Fitting an antibody Fv to a Chloroflexota polysaccharide biosynthesis protein

The starting design is an antibody Fv that sits on its target, a polysaccharide biosynthesis protein from Chloroflexota, mainly through its VH loops, with VL at the edge. All structures here are computed, and every change in binding is a prediction, not a measurement.

Target sequence: MTEGKELRVLVILGEGGHTVEMIRLVDLLGPVYRYAYVVVKEESLSEQKIRIPGPIYRINRPQWKVEPRWKVALRYVRLTWQSMWILARARPQVILQSGPGLAVPLSLLGKLLGARVIYVENGARVRHPSLTGRIMYRFADLFFVQWPELQEHVFPNAIYAGMLHGGLGSSEKGDGA

Starting design: VH: QVQLVQSGAEVKKPGASVKVSCKASGYNIMFAAIHWVRQAPGQGLEWIGKIHPLLDDIHFNQKFEDRATLTVDRSTSTVYMELSSLRSEDTAVYYCAKQYGGALDYWGQGTTVTVSS VL: DIQMTQSPSSLSASVGDRVTITCRTSGNIYGYLAWYQQKPGKAPKLLIYNANTLADAVPSRFSGSGSGTDYTLTISSLQPEDFATYYCQHYYGSRPTFGGGTKVEIK

Here is the predicted structure of the unmutated complex.
């Protein structure tokens, strides 16, 4: 019997490419950890891509479109409250994320509570960092980039690790060919 | 193309230690566990342990917990398995293997370790 | 740790035969099971993972089935290159284990 020493891993599923990258990382890690997922309430496709089951927690976008500043402020309060609630329930030891920016409050609060925060800059970012990447570079316990130009010119302390979607059994080279 | 290349055959005396390397290419070593599996002559496969560098997650078969050590060198994309206090029963072929979704999709070529007096 | 009982330990078969190998576990592994083929002097090769999903480049004559504690590898029409030893492995949790192996020999 596998004993209950499994790591609790919280995976933040953003939207679009962020979700794809994070699901691929979870598939590589395998069904050996206690996964929990954070999805955006306003978007339903991300949770349909989950293959390794775990609890799903939902958050709202802090900003939908151009809105009065007081409504945006209320949404950030809600996001912070949702983040605190998720961390209290999931009690993660590791937080995995690649953005988008809604992942930042959850990650920062998680780090304050002792979680190890692992950030992977999106593969679409070849030369120009994301805003989330700039913030997380200062706070993440491990910070990965998928392109060497970002390591060389923007994030010198980042780990250049090749492409996440470069493959298990694929013809694509994972380390910069 | 994923490839795991192991160090060469070793002959050791009882009581010594052996350190076998497994160099990974074609994927990022940080994102998949490397497992170690051995096979004594004429015997089946025996799981030794695993290391997942991203999560700093190391687990061993209970039989080997006191004698086995797994380490990783990120700069060379190489995982090392060290087995101490060798006995003649440790004579085997030692494999490293890459995890995908829990299964072991790529295997090294094997390293023969012979323990004899 | 979950124990794996693989049967038979060996079998003899002719080319064209349907071959069935079973793997039974001491506890529920929820379909987290793989099958490997190993030829003498070679490393094992992954055939099937998640109980029933073929690995890349594996011929369709191989299939897996089962759930809970009982799992089966089937070779629908045995070929000369299929004479080998087959192993099951569970990966539910942090300490996977292998079955004892099944040697498939030419009759």
């Amino acid at each position: 019997m596998t004993e209950g020493k499994e790591l609790r891993v919280l995976v933040i599923l953003g939207e679009g490419g962020h979700t794809v990258e994070m699901i691929r990382l979870v598939d590589l890690l395998g069904p050996v950890y206690r996964y929990a997922y954070v999805v955006v309430k306003e978007e339903s496709l991300s949770e349909q891509k989950i293959r390794i089951p775990g609890p799903i927690y939902r958050i709202n976008r802090p900003q939908w479109k151009v809105e009065p500043r007081w409504k945006v402020a209320l949404r950030y309060v809600r996001l912070t409250w949702q983040s605190m609630w998720i961390l209290a329930r999931a009690r993660p030891q590791v937080i995995l994320q690649s953005g988008p920016g809604l992942a930042v409050p959850l990650s920062l609060l998680g780090k304050l509570l002792g979680a190890r925060v692992i950030y992977v800059e999106n593969g679409a970012r070849v030369r120009h960092p994301s805003l989330t990447g700039r913030i997380m570079y200062r706070f993440a316990d491990l910070f990965f980039v998928q392109w060497p130009e970002l390591q060389e010119h923007v994030f010198p302390n980042a780990i250049y690790a090749g492409m996440l979607h470069g493959g298990l059994g694929s013809s694509e080279k994972g380390d910069g060919a | 193309q994923v490839q795991l290349v192991q160090s060469g055959a070793e002959v050791k005396k009882p009581g010594a230690s052996v350190k076998v390397s497994c160099k990974a290419s074609g994927y990022n070593i940080m994102f998949a566990a490397i497992h170690w599996v051995r096979q004594a002559p004429g015997q089946g496969l025996e799981w030794i342990g695993k290391i997942h560098p991203l999560l700093d997650d190391i687990h061993f078969n209970q039989k080997f917990e006191d004698r086995a050590t797994l380490t990783v060198d990120r700069s060379t994309s190489t995982v090392y398995m060290e087995l101490s206090s060798l006995r003649s029963e440790d004579t085997a072929v030692y494999y490293c293997a890459k995890q995908y979704g829990g299964a072991l999709d790529y295997w090294g070529q094997g390293t023969t370790v012979t323990v004899s007096s | 740790d979950i124990q794996m009982t693989q049967s038979p330990s060996s079998l003899s078969a002719s080319v064209g035969d349907r071959v069935t190998i079973t793997c039974r576990t001491s506890g529920n592994i929820y379909g987290y099971l793989a099958w490997y083929q190993q030829k003498p002097g070679k490393a094992p090769k992954l055939l099937i993972y998640n109980a029933n999903t073929l690995a890349d480049a594996v011929p369709s004559r191989f299939s897996g089935s089962g759930s809970g504690t009982d799992y089966t590898l089937t070779i629908s029409s045995l070929q000369p290159e299929d004479f080998a030893t087959y192993y099951c492995q569970h990966y539910y949790g942090s300490r996977p284990t292998f079955g004892g192996g099944t040697k498939v020999e030419i009759k």

Numbering runs sequentially along each chain, without an antibody scheme. VH Phe31, Leu54 and Leu55 cover a largely hydrophobic surface that includes target Leu25, Leu29, Ile118 and Phe144, while VL Tyr32 and Tyr91 meet target Pro31. Each design is built on and compared with the best so far, the incumbent.

VH Asp57 hydrogen-bonds to target Tyr33, VH Gly26 grazes target Gly167, and VH Tyr106 has no lasting contact. Is VH Gly26Thr/Asp57Ala/Tyr106Phe an improvement or a regression? Neither; predicted binding is on par. The pose shifts and the bond to target Tyr33 goes, but VH Phe106 meets target Ser170 and VH Tyr27 meets target Tyr160, perhaps in compensation. The starting design stays.

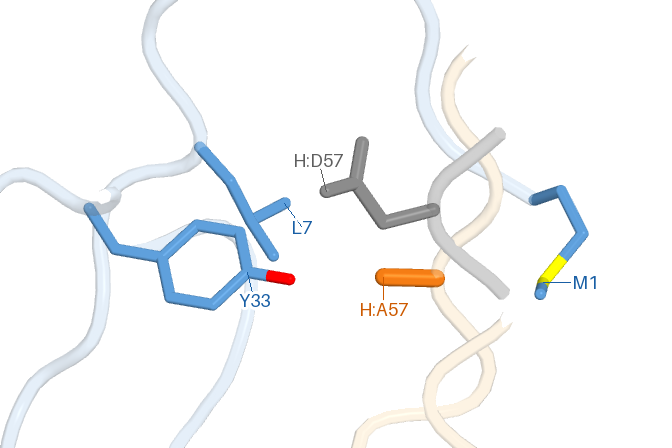
VH Asp57Ala beside target Leu7 and Tyr33, with the old side chain gray, the new one orange and target residues blue. In every panel, a dashed line is a polar contact in that particular model; only those that persist from model to model count as bonds in the text.

VH Leu55 nestles among target Leu7, Leu29 and Tyr33. Does VH Leu55Glu hurt binding? Yes, the predicted loss is large. No reliable pose emerges, probably because a carboxylate in this oily spot would give up water for little in return.

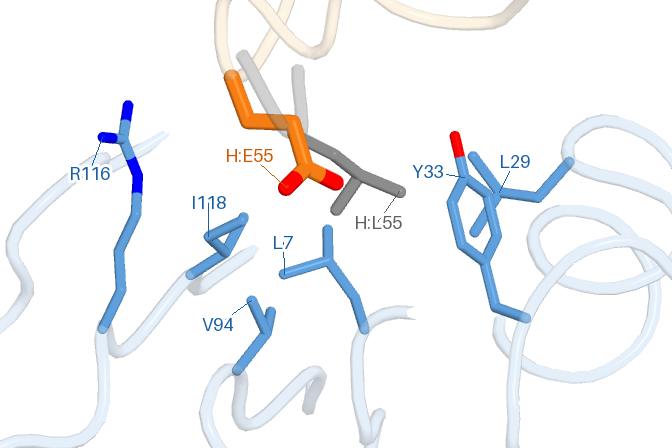
VH Leu55Glu, overlaid on the incumbent's pose, among target Leu7, Leu29 and Tyr33.

VH Met30 rests on target Phe144 and VH Tyr100 on target Leu28 and Leu168, while VH Gly26 skims target Gly167. Would VH Gly26Ala/Met30Ser/Tyr100Lys loosen the grip? No, binding is expected to hold steady, which leaves the incumbent in place. In a shifted pose, VH Ser30 still reaches target Phe144, while VH Lys100 only brushes target Leu28. Neither original large side chain seems essential.

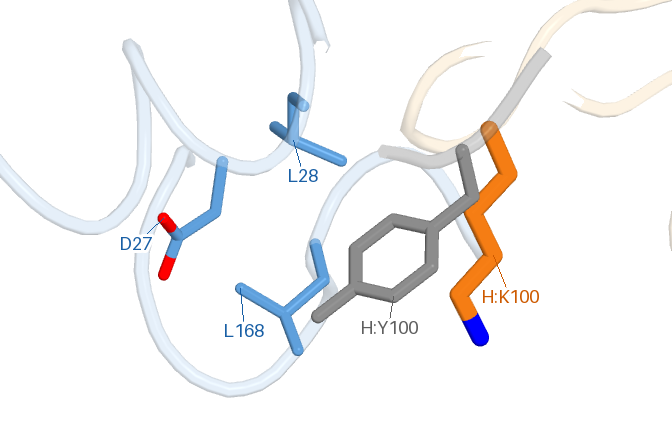
VH Tyr100Lys with target Asp27, Leu28 and Leu168.

VH Asn28 and Gln99 hydrogen-bond to the backbone of target Ala161 and Leu29, respectively. Is VH Asn28Trp/Gln99Val a step forward or back? A large step back in predicted binding, with no dependable pose. Losing both amides may remove anchors, or the tryptophan may not fit; the effects cannot be separated.

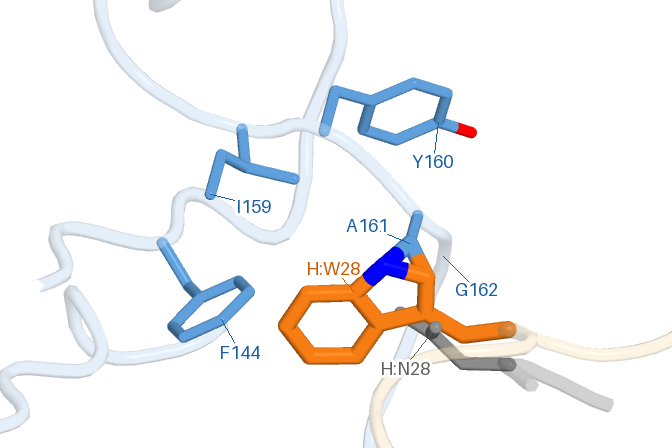
VH Asn28Trp with target Tyr160, Ala161 and Gly162.

VH Leu54 lies against target Ile118 and Phe144, and VL Arg95 just reaches target Glu3. Does VH Leu54Gln/VL Arg95Tyr hurt binding? Yes, predicted binding falls sharply, and the placement is uncertain. A polar amide on a hydrophobic patch is a plausible cause, though the VL substitution may contribute.

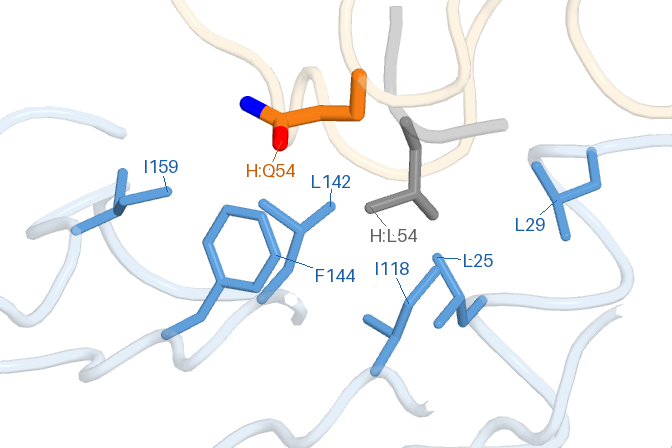
VH Leu54Gln, overlaid on the incumbent's pose, near target Leu25, Ile118 and Phe144.

VH Tyr100 still spans target Leu28 and Leu168 in the incumbent. Would VH Tyr100Val alone weaken the hold? No, modelled binding is about the same, and the substitution is not kept. The pose shifts, valine merely grazes target Leu28, and VH Leu54 picks up target Leu25. The ring appears dispensable despite its contacts.

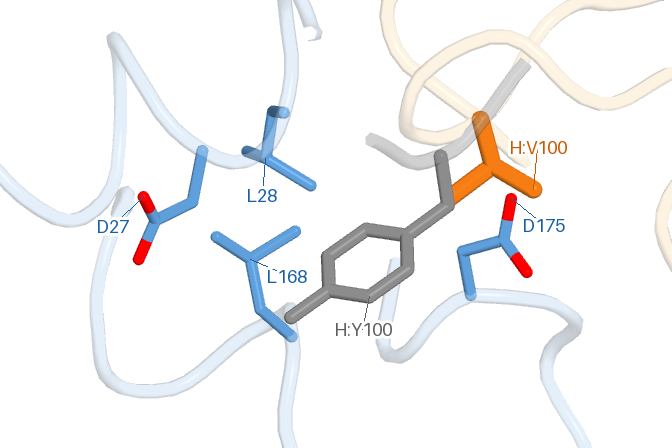
VH Tyr100Val with target Asp27, Leu28 and Leu168.

VH Asn28 bonds to target Ala161, VL Tyr32 leans on target Pro31, and VL Gly93 skirts target Glu6, Pro31 and Val32. Is VH Asn28Gly/VL Tyr32His/VL Gly93Tyr an improvement or a regression? A predicted regression. Lost contacts or crowding by the new tyrosine could be responsible, but there is no trustworthy pose to check.

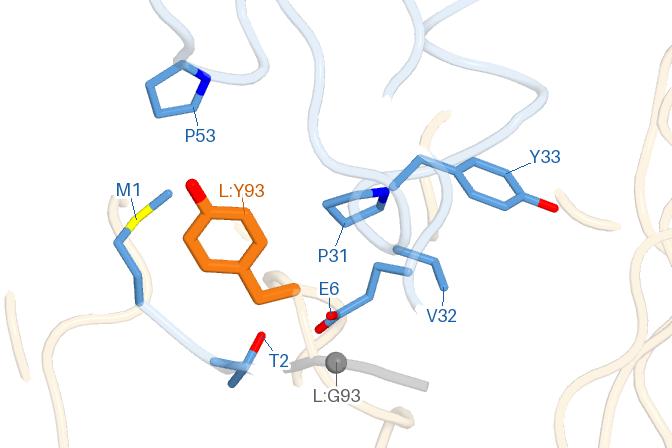
VL Gly93Tyr with target Glu6, Pro31 and Val32.

VH Phe31 sits among target Leu25, Phe144, Ala161 and Leu164, while VH Lys98 and Tyr100 share target Leu168. Does VH Phe31Trp/Lys98Pro/Tyr100Ser hurt binding? No, it is predicted to help, and this design becomes the incumbent. VH Trp31 keeps the old contacts, reaches target Val120 and hydrogen-bonds to the backbone of target Ala161. VH Pro98 retains target Leu168, which VH Ser100 only brushes. The larger ring probably fills the pocket better, although this design does not isolate its effect.

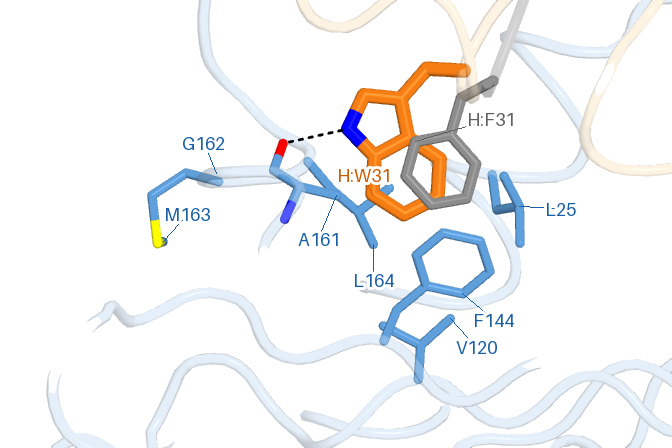
VH Phe31Trp among target Leu25, Val120, Phe144, Ala161 and Leu164.

VH Asn28 now rests on target Ala161, and VH Gly101 lies loosely by target Asp27, Leu28, Gly30 and Pro31. Would VH Asn28Asp/Gly101Arg hurt the grip? No, computed binding holds steady, and the incumbent stays. VH Asp28 keeps its partner. VH Arg101 makes a backbone hydrogen bond with target Asp27 but nears target Arg51, so repulsion may cancel the gain.

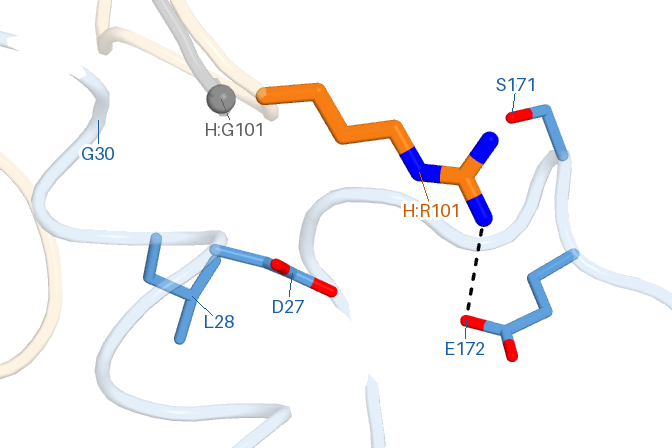
VH Gly101Arg with target Asp27, Leu28 and Gly30.

VH Gln99 hydrogen-bonds to the backbone of target Leu29. Is VH Gln99Tyr a gain or a loss against the incumbent? A large predicted gain, and it is carried forward. Tyrosine gives up that bond and lies against target Leu28 and Gly30, while VH Trp31 gains a bond to the backbone of target Gly162. A broad, rigid ring probably covers this stretch better than a flexible amide, especially where glycine leaves the backbone accessible.

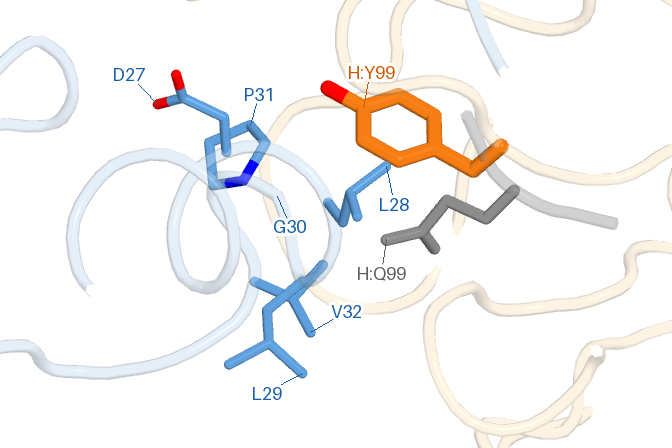
VH Gln99Tyr with target Leu28, Leu29 and Gly30.

In this incumbent, VH Tyr106 contacts target Leu168, VL Asp56 contacts target Ser170, and VL Arg95 grazes target Met1. Does VH Tyr106Trp/VL Asp56Asn/VL Arg95Leu hurt binding? Yes, it is predicted to weaken it. The tryptophan finds no new partner and both VL positions lose touch with the target, suggesting that edge contacts are surrendered for nothing.

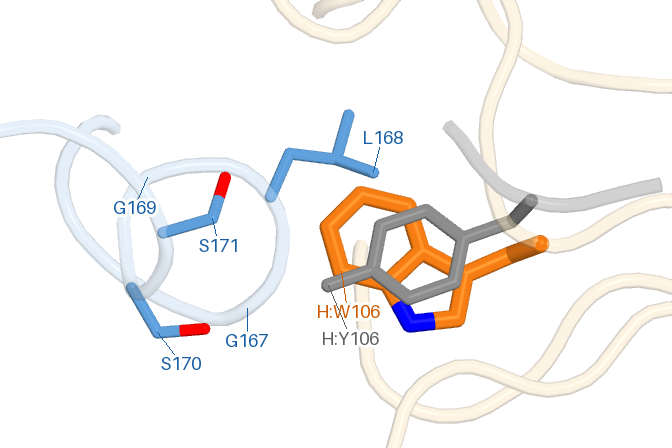
VH Tyr106Trp with target Leu168, Gly169 and Ser170.

VL Tyr32 presses against target Pro31. Would VL Tyr32Gly loosen the grip? Yes, modelled binding is far weaker, and no clear pose remains. Aromatic rings pair well with proline, and this single substitution suggests that the small contact matters greatly, though glycine may also make the loop too flexible.

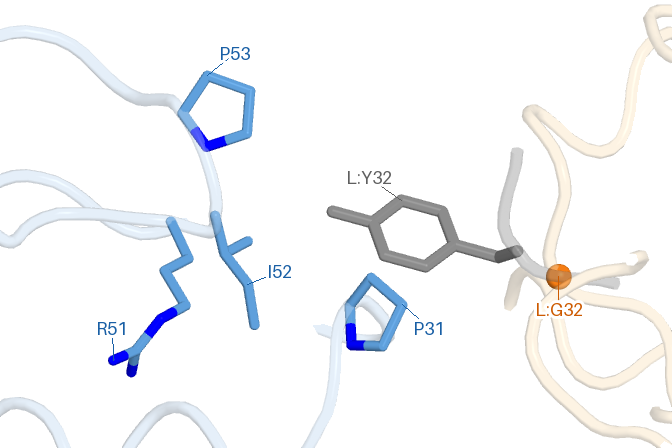
VL Tyr32Gly with target Pro31, Arg51 and Pro53.

VH Leu54 now touches target Leu25 and Phe144, while VH Ser100 hovers by target Arg24, Leu28, Leu168 and Gly169. Is VH Leu54Tyr/Ser100Leu an improvement or a regression? A large predicted regression. The pose shifts, VH Tyr54 trades target Leu25 for Leu142 and Ile159, and VH Leu100 meets target Leu168 as VH Pro98 loses it. New polar contacts with target Arg116 do not rescue the design. Given the earlier tolerance at VH position 100, the bulky tyrosine is the likelier cause, though that is unproven.

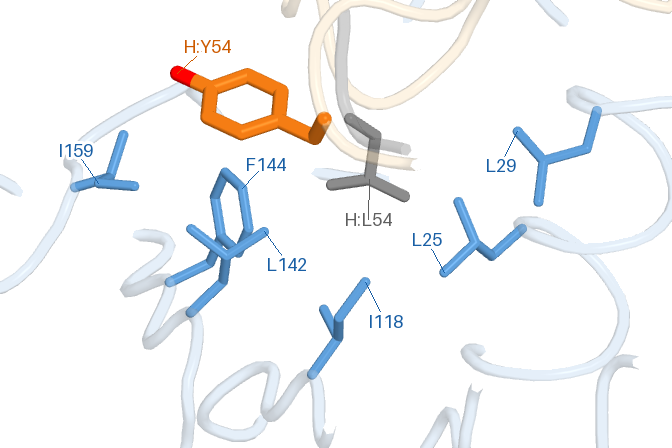
VH Leu54Tyr with target Leu25, Leu142, Phe144 and Ile159.

VH His52 rests on target Leu29, and VH Gly26 still skims target Gly167. Does VH Gly26Asn/His52Thr hurt binding? No, predicted binding improves, making this the incumbent. Both new residues touch the target only lightly, but VH Leu54 and Tyr99 close onto target Leu29, and VH Asp105 forms a salt bridge with target Lys173. The smaller threonine may let its neighbors settle, although either substitution could be responsible.

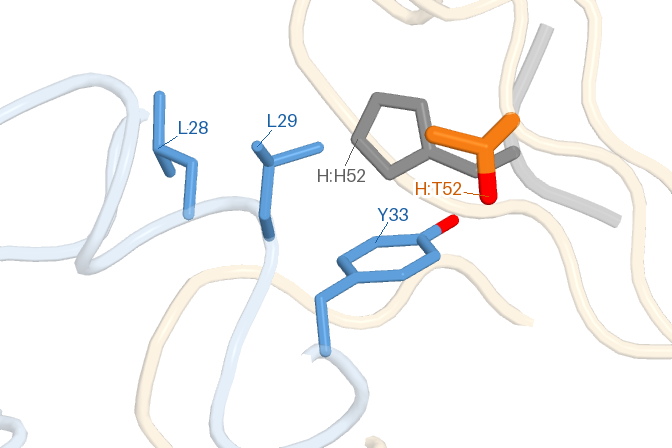
VH His52Thr with target Leu28, Leu29 and Tyr33.

VH Asn28 bonds to the backbone of target Ala161, VH Trp31 fills its pocket and bonds to target Gly162 and Met163, and VH Asp56 pairs with target Arg116. Would VH Asn28Val/Trp31Phe/Asp56Trp hurt the grip? Yes, it is expected to weaken binding greatly. The pose shifts, and those hydrogen bonds, both salt bridges and the contact with target Val120 disappear. VH Trp56 spreads over target Arg116, Ile118, Asp141 and Leu142, but that apparently cannot repay the losses.

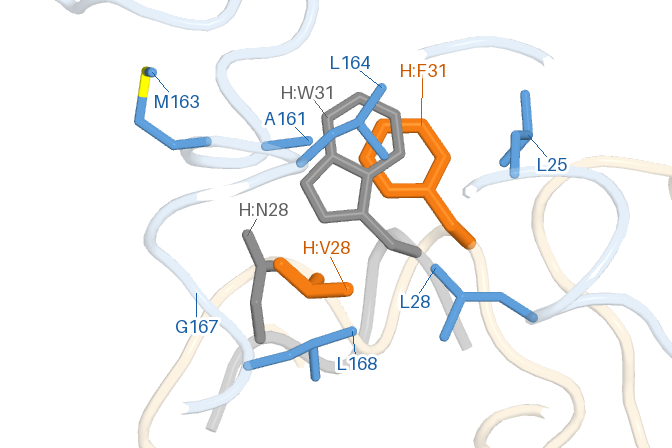
VH Trp31Phe and Asn28Val with target Leu25, Ala161, Met163 and Leu164.

The best design overall carries VH Gly26Asn/Phe31Trp/His52Thr/Lys98Pro/Gln99Tyr/Tyr100Ser, with VL unchanged. It is predicted to bind far better than the start, through a confidently modelled interface.

Final design: VH: QVQLVQSGAEVKKPGASVKVSCKASNYNIMWAAIHWVRQAPGQGLEWIGKITPLLDDIHFNQKFEDRATLTVDRSTSTVYMELSSLRSEDTAVYYCAPYSGGALDYWGQGTTVTVSS VL: DIQMTQSPSSLSASVGDRVTITCRTSGNIYGYLAWYQQKPGKAPKLLIYNANTLADAVPSRFSGSGSGTDYTLTISSLQPEDFATYYCQHYYGSRPTFGGGTKVEIK

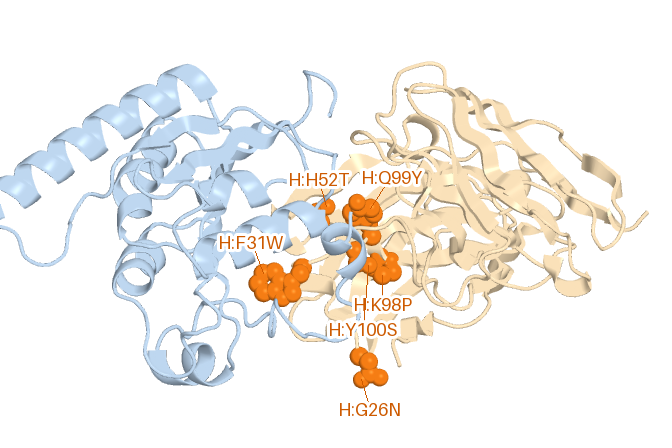
The whole final complex, with the target pale blue, the binder pale orange and side chains that differ from the start as orange spheres.

What, then, does this target want? The predictions favor aromatic rings at VH 99, over target Leu28 to Gly30, and at VL 32, against target Pro31; single substitutions support tyrosine at both. They favor leucine at VH 55 and, on evidence from combined substitutions, leucine at VH 54, tryptophan at VH 31 in the pocket by target Val120 and Phe144, and perhaps a small residue at VH 52. Around this core, the favored design keeps polar partners: VH Asn28 for the backbone of target Ala161, and VH Asp56 and Asp105 for target Arg116 and Lys173.

VH 26, 30, 57 and 100 appear more forgiving. The predictions argue against a negative charge at VH 55, against stripping the ring from VL 32 and, less directly, against polar or bulkier residues at VH 54 or trading the polar rim for hydrophobic bulk.